Interviewer: The target is a Campylobacter thiamin biosynthesis protein: MINISVNSNIVSVKENTNLRYWLEQNGYKMDFIAVEIGGEIVKKQDWDSFLLRDGLSIEIVEFVGGG

The starting minibinder is: MEELKEVLEKLKRLYEEGRKDEILRSAANFLISLISEVSGVPIRPAKPNYRAASARTALLYALDLMEEKGIEISEEEKEQFREMLEIFEELIAQ

The two are predicted to dock like this:
């Protein structure tokens, strides 16, 4: 298990969990979020290959579609 | 983008007045509108108020989206976005 920060909350995740898998397991809508790690946006095309590491700080901004 | 200059001037005034919640609300409204326009998808914030870190992320996302869409922004607009980002980073540091 590793610890990451998501929106300033500490979360424990399994080592080598990929970002897309984690987002799906936590119920995020893949077309309606922005994900920032380390001051940079991680684009959707990179989520499948991005492995979560101990100590990452992740900011997730959710949007609501269908205005 | 005329709205960007007006919003930035408002955020600077609010910052000088110490009105943090109004800064984040105004910034969120502008950024959500910008993202919606650039993406072509009508969106709203999931929460009524953003944290300063969330506003920073939304700004970075909007810039990244404009680059992806090939939307050019002027050097003046780039500087205005940098100034907005600096306001958010200063709020985060508090």
């Amino acid at each position: 298990m590793i610890n990451i920060s998501v929106n300033s909350n500490i979360v424990s995740v399994k080592e080598n969990t990929n970002l897309r898998y984690w987002l799906e397991q936590n119920g995020y809508k893949m077309d309606f979020i922005a994900v920032e790690i380390g001051g940079e946006i991680v684009k959707k095309q990179d989520w499948d290959s991005f492995l979560l590491r101990d100590g990452l700080s992740i900011e997730i901004v959710e949007f609501v579609g269908g205005g | 983008m005329e709205e960007l200059k007006e919003v930035l001037e408002k955020l600077k005034r609010l910052y000088e007045e110490g009105r943090k919640d109004e800064i984040l609300r105004s910034a969120a409204n502008f950024l959500i509108s910008l993202i919606s326009e650039v993406s072509g998808v009508p969106i709203r914030p999931a929460k009524p108020n953003y944290r300063a870190a969330s506003a920073r992320t939304a700004l970075l996302y909007a810039l990244d989206l404009m680059e992806e869409k090939g939307i050019e922004i002027s050097e003046e607009e780039k500087e205005q976005f940098r100034e907005m980002l600096e306001i958010f980073e200063e709020l985060i540091a508090q």

Where do they meet?

Designer: A binder strand and its flanking loops form backbone hydrogen bonds with target Glu62, Val64 and Gly66. The binder's third helix covers hydrophobic target residues Ala34, Ile41, Val61 and Phe63, beside acidic Glu36 and Glu59. All structures and binding outcomes here are predicted, not measured.

Interviewer: So mutations are the binder's, and the residues they touch are the target's. In the strand, Ile43 contacts Phe63 and Pro45 grazes Glu62 and Val64; helical Ser54 hydrogen-bonds to Glu59. Is I43V/P45I/S54A worth pursuing?

Designer: Yes, it is predicted to bind better and becomes the running best, on which trials build. Val43 contacts Phe32, Phe63 and Val64, and Ile45 meets Phe63. Broader hydrophobic packing may outweigh the lost serine hydrogen bonds.

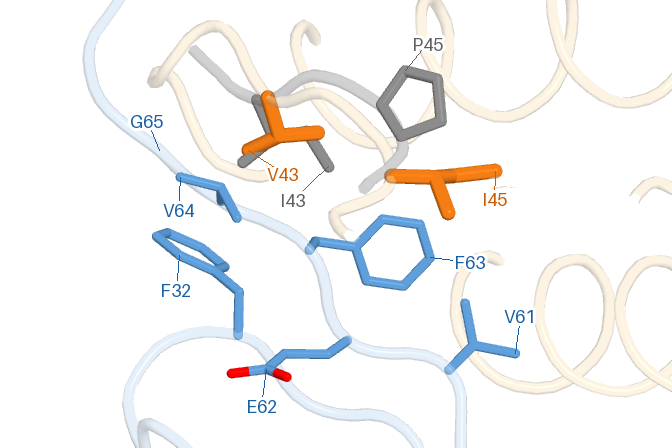
I43V/P45I near target Phe32, Phe63 and Val64, with old side chains gray, new ones orange and target residues blue. Dashes in these pictures mark polar contacts in a single prediction; the text follows the consensus of the predictions, so the two can differ.

Interviewer: Helical Ala53 rests against Glu59, while Ala54 skims Glu59 and Val61. How would binding shift with A53N/A54M?

Designer: Probably very little, so the running best stands. Asn53 still contacts Glu59 and Met54 reaches Val61, but binder Thr57 loses Glu59, perhaps offsetting that gain.

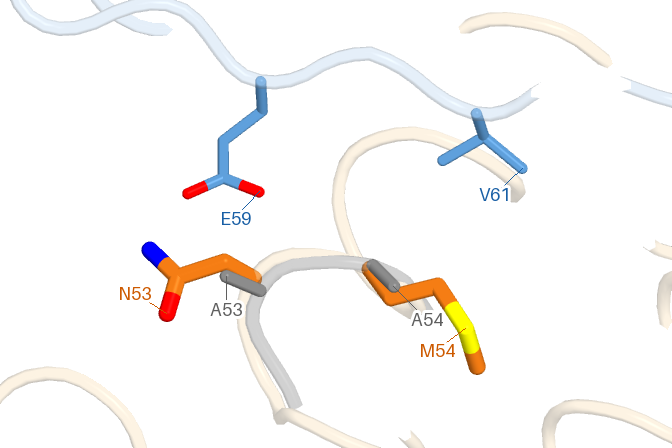
A53N/A54M beside target Glu59 and Val61.

Interviewer: Ile45 touches Phe63, and helical Tyr61 covers Ile33, Ala34 and Phe63. Loop residue Arg51 contacts Asn7 and Ser8 and salt-bridges Glu59. Would I45L/R51N/Y61R compromise the hold?

Designer: Yes, likely severely, and no reliable complex emerges. Removing a salt bridge while putting charge on a hydrophobic patch could explain it.

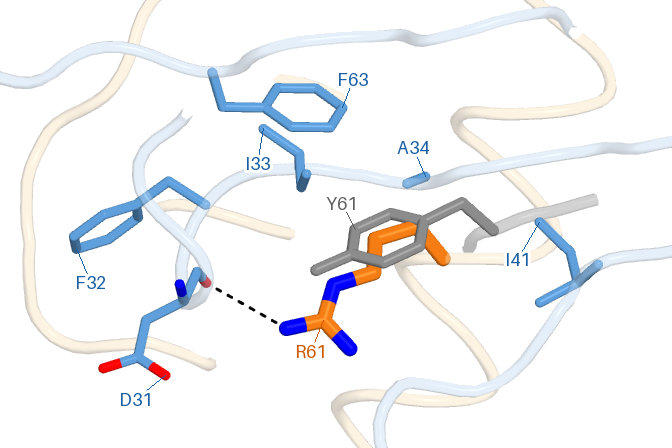
Y61R near target Ile33, Ala34 and Phe63.

Interviewer: Ala53 touches Glu59. Helical Thr57 sits among Ala34, Glu59 and Val61 and hydrogen-bonds to Glu36. Is binding worse or better with A53Y/T57R?

Designer: Far worse in the prediction, with the binder's placement uncertain. Despite the nearby acids, arginine may be too large for threonine's niche.

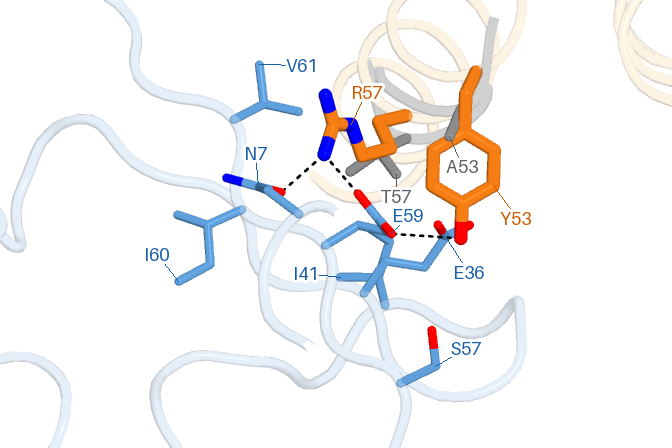
A53Y/T57R near target Glu36, Glu59 and Val61.

Interviewer: Loop residue Val41 contacts Phe32 and Gly65, and Arg51 pairs with Glu59. Is V41I/R51A worth pursuing?

Designer: No, predicted binding is much worse. The new isoleucine keeps Phe32, but Ala51 has no lasting contact, suggesting that arginine's polar interactions matter.

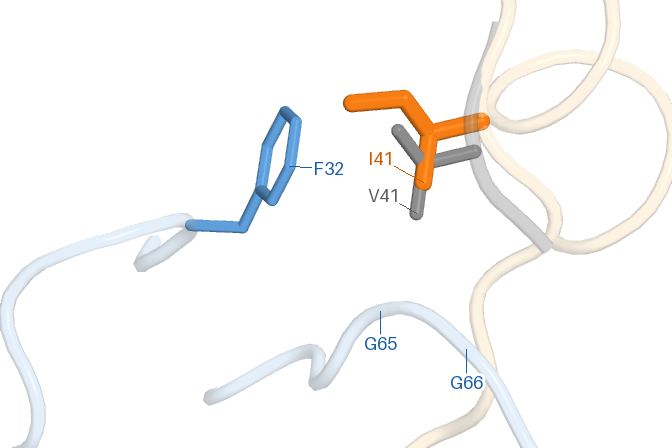
V41I beside target Phe32, Gly65 and Gly66.

Interviewer: Thr57 bonds to Glu36, and Tyr61 covers Ala34 and Phe63. How would binding shift with T57H/Y61V?

Designer: It would likely weaken sharply, and the complex is unresolved. Histidine may crowd its site while valine underfills the other.

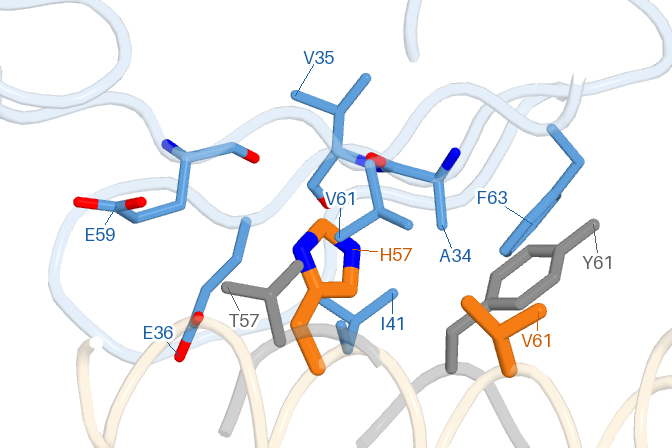
T57H/Y61V near target Ala34, Glu36 and Phe63.

Interviewer: Val43 touches Phe32, Phe63 and Val64, while Ala53 and Thr57 share Glu59. Would V43G/A53S/T57L compromise the hold?

Designer: Very likely, and badly; no dependable arrangement is found. Glycine removes strand packing and leucine lacks threonine's hydroxyl, so either could contribute.

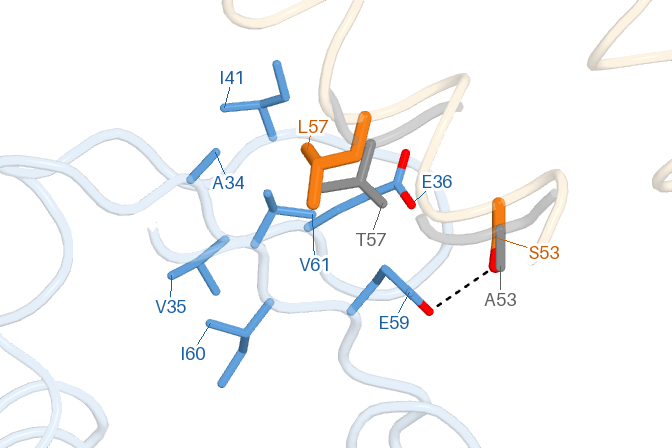
A53S/T57L near target Glu36, Glu59 and Val61.

Interviewer: On the third helix, Ala58 grazes Phe63 and Asp64 salt-bridges Lys43. Is binding worse or better with A58T/D64E?

Designer: Neither, by prediction, so they are not kept. Thr58 meets Phe63 and Glu64 preserves the bridge, but packing lost elsewhere on target Phe32 and Phe63 may cancel any benefit.

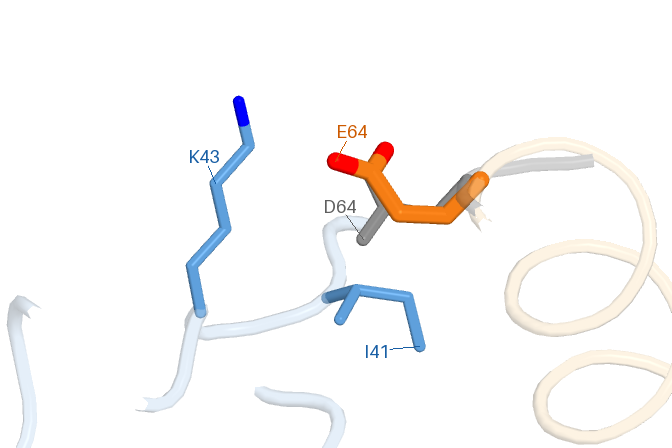
D64E beside target Ile41 and Lys43.

Interviewer: Ala54 skims Glu59 and Val61, and helical Leu60 leans on Ile41. Is A54L/L60M worth pursuing?

Designer: No, it is expected to bind far worse. Yet Leu54 reaches Val61, and Met60 touches Glu40 and Ile41. The contacts don't explain the drop.

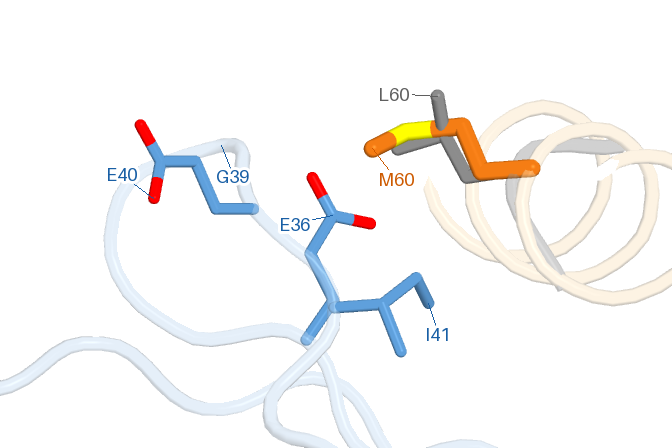
L60M near target Glu40 and Ile41.

Interviewer: Ala58 brushes Phe63, which Tyr61 also contacts. How would binding shift with A58K/Y61T?

Designer: It would likely weaken greatly. Lys58 finds no stable partner, and Thr61 keeps Ala34 and Phe63 but loses Ile33. An unpaired charge beside a less covered hydrophobic patch may be costly.

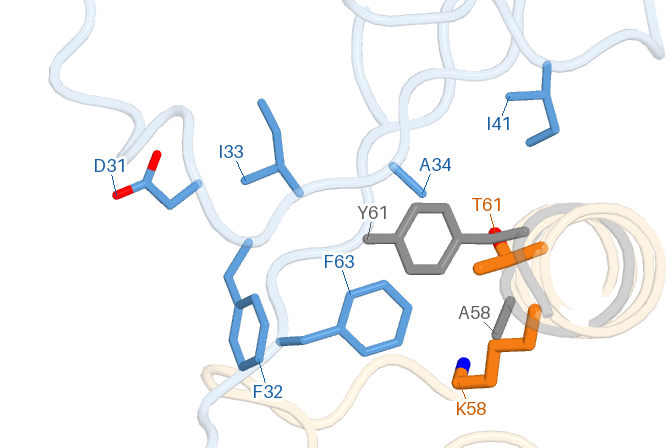
A58K/Y61T near target Ile33, Ala34 and Phe63.

Interviewer: Val41 and Val43 share Phe32, and Thr57 bonds to Glu36. Would V41N/V43F/T57K compromise the hold?

Designer: Yes, probably drastically, leaving no trustworthy binding geometry. Phenylalanine and lysine may both overfill sites suited to small, branched side chains.

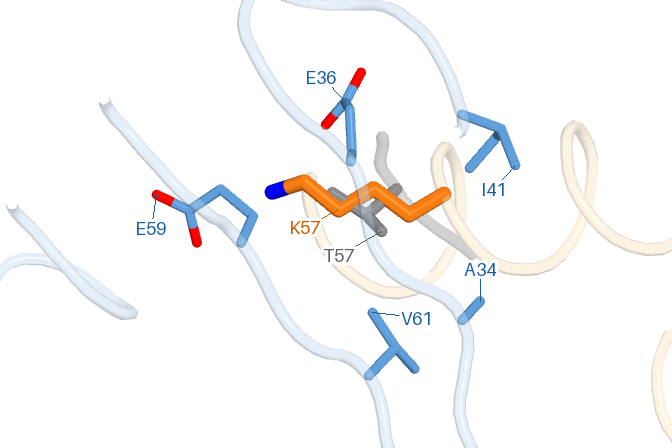
T57K among target Ala34, Glu36, Glu59 and Val61.

Interviewer: Loop residue Ala46 makes a backbone hydrogen bond with Glu62, and Tyr61 lies against Phe63. Is binding worse or better with A46S/Y61S?

Designer: Much worse, as modelled. Ser46 keeps the bond and touches Val64, but Ser61 only grazes Ala34 and Ile41, pointing to lost hydrophobic coverage.

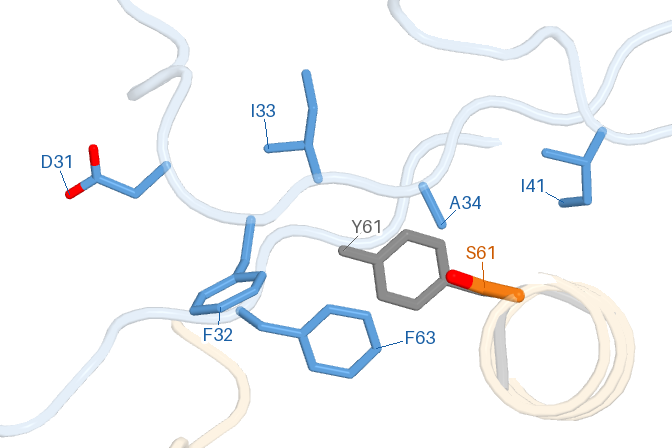
Y61S near target Ala34, Ile41 and Phe63.

Interviewer: With those same starting contacts, plus Ala53 against Glu59, is A46P/A53E/Y61F worth pursuing?

Designer: No, predicted binding is worse. Phe61 covers Phe32, Ala34 and Phe63, but Pro46 has no amide hydrogen for Glu62, and Glu53 sits against like-charged Glu59. Either could hurt.

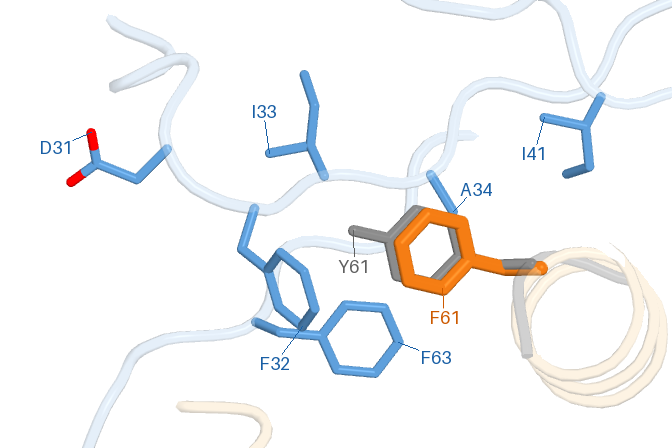
Y61F near target Phe32, Ala34 and Phe63.

Interviewer: Glu3, near the binder's N-terminus, has no regular target contact, while Asp64 pairs with Lys43. How would binding shift with E3G/D64S?

Designer: It would probably strengthen, and both mutations join the running best. Gly3 stays unengaged, and Ser64 trades the salt bridge for contact with Ile41. A small neutral residue may suit that hydrophobic neighbour, though neither mutation is tested alone.

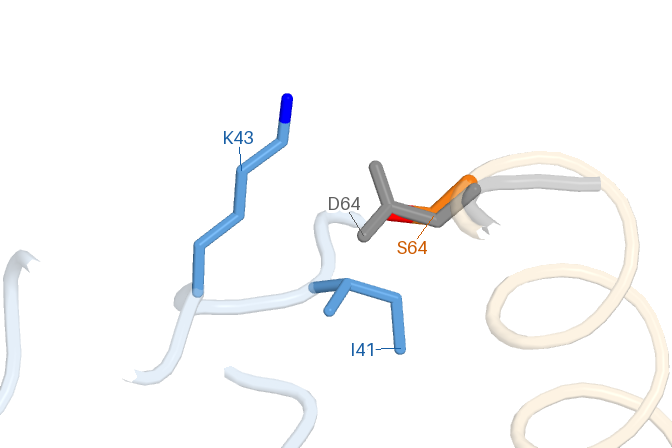
D64S beside target Ile41 and Lys43.

Interviewer: In the strand, Arg44 touches Val64 and bonds to its backbone, while Ile45 contacts Phe63. Would R44E/I45F compromise the hold?

Designer: Unlikely; it probably stays about the same, and the running best stands. Glu44 retains the backbone bond, and Phe45 contacts Val61 and Phe63, so both roles appear preserved.

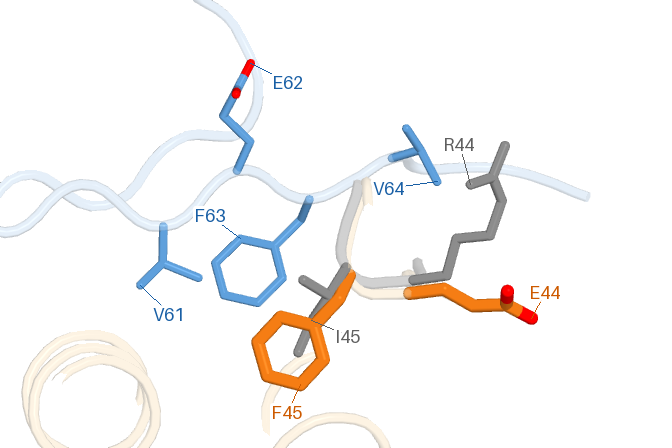
R44E/I45F alongside target Val61, Phe63 and Val64.

Interviewer: Loop residue Pro42 bonds to Gly66 and touches Gly67. Tyr61 covers Ile33, Ala34 and Phe63, and Ser64 meets Ile41. Is binding worse or better with P42M/Y61Q/S64L?

Designer: Neither, as computed, so none is kept. Met42 retains the backbone bond, Gln61 touches only Ala34, and Leu64 contacts Ile41 and Lys43. Added packing there and elsewhere may compensate for the missing ring.

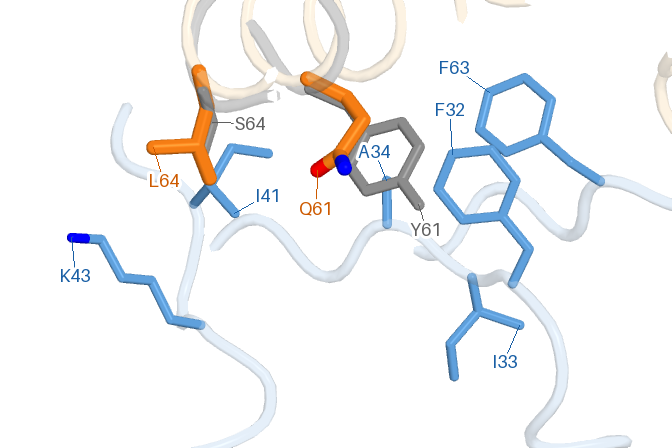
Y61Q/S64L near target Ala34, Ile41, Lys43 and Phe63.

Interviewer: Neither Lys5 in the first helix nor Ile32 in the second consistently touches the target now. Is K5E/I32S worth pursuing?

Designer: Yes, it is predicted to bind better and becomes the running best. Neither new residue engages the target. Binder Ile45 gains Val61 while some other packing disappears, so the contacts offer no clear explanation.

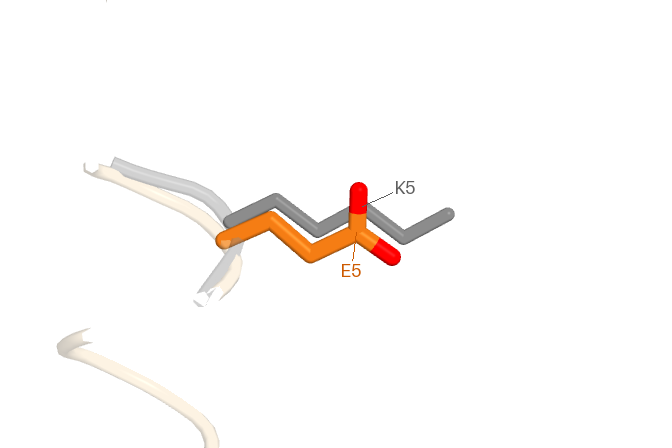
K5E, with no target residue close enough to draw.

Interviewer: Which design is best overall?

Designer: The one carrying E3G/K5E/I32S/I43V/P45I/S54A/D64S. Its interface is confidently modelled, and its predicted binding is far better than at the start: MEGLEEVLEKLKRLYEEGRKDEILRSAANFLSSLISEVSGVPVRIAKPNYRAAAARTALLYALSLMEEKGIEISEEEKEQFREMLEIFEELIAQ

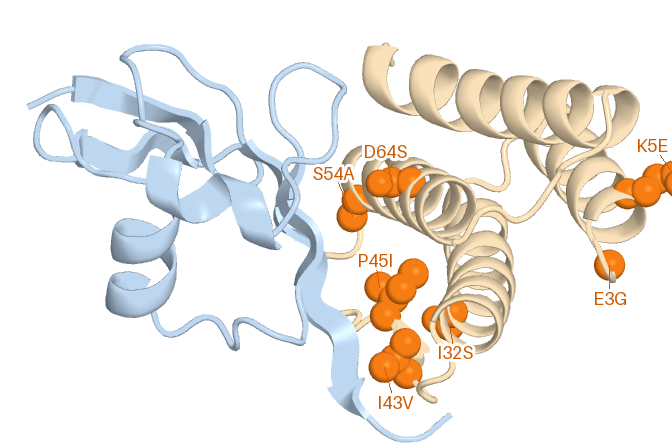
The final complex, with the target pale blue, the binder pale orange and side chains that differ from the start as orange spheres.

Interviewer: What does this target want from a binder?

Designer: The predictions favor backbone hydrogen bonds from binder positions 42, 44 and 46, with hydrophobic side chains at 35, 43 and 45 around target Phe63. They favor keeping binder Arg51 and Arg56 opposite target Glu59 and Glu36, with compact Thr57 bonding to Glu36. Binder Leu60 and Tyr61 cover the hydrophobic patch, although glutamine at 61 is tolerated in one combination, and position 64 needs no salt bridge.

They disfavor variants with bulkier residues at binder position 57, small ones at 61, proline at 46 or no arginine at 51. Those mutations always come with others, so their individual costs remain inferences.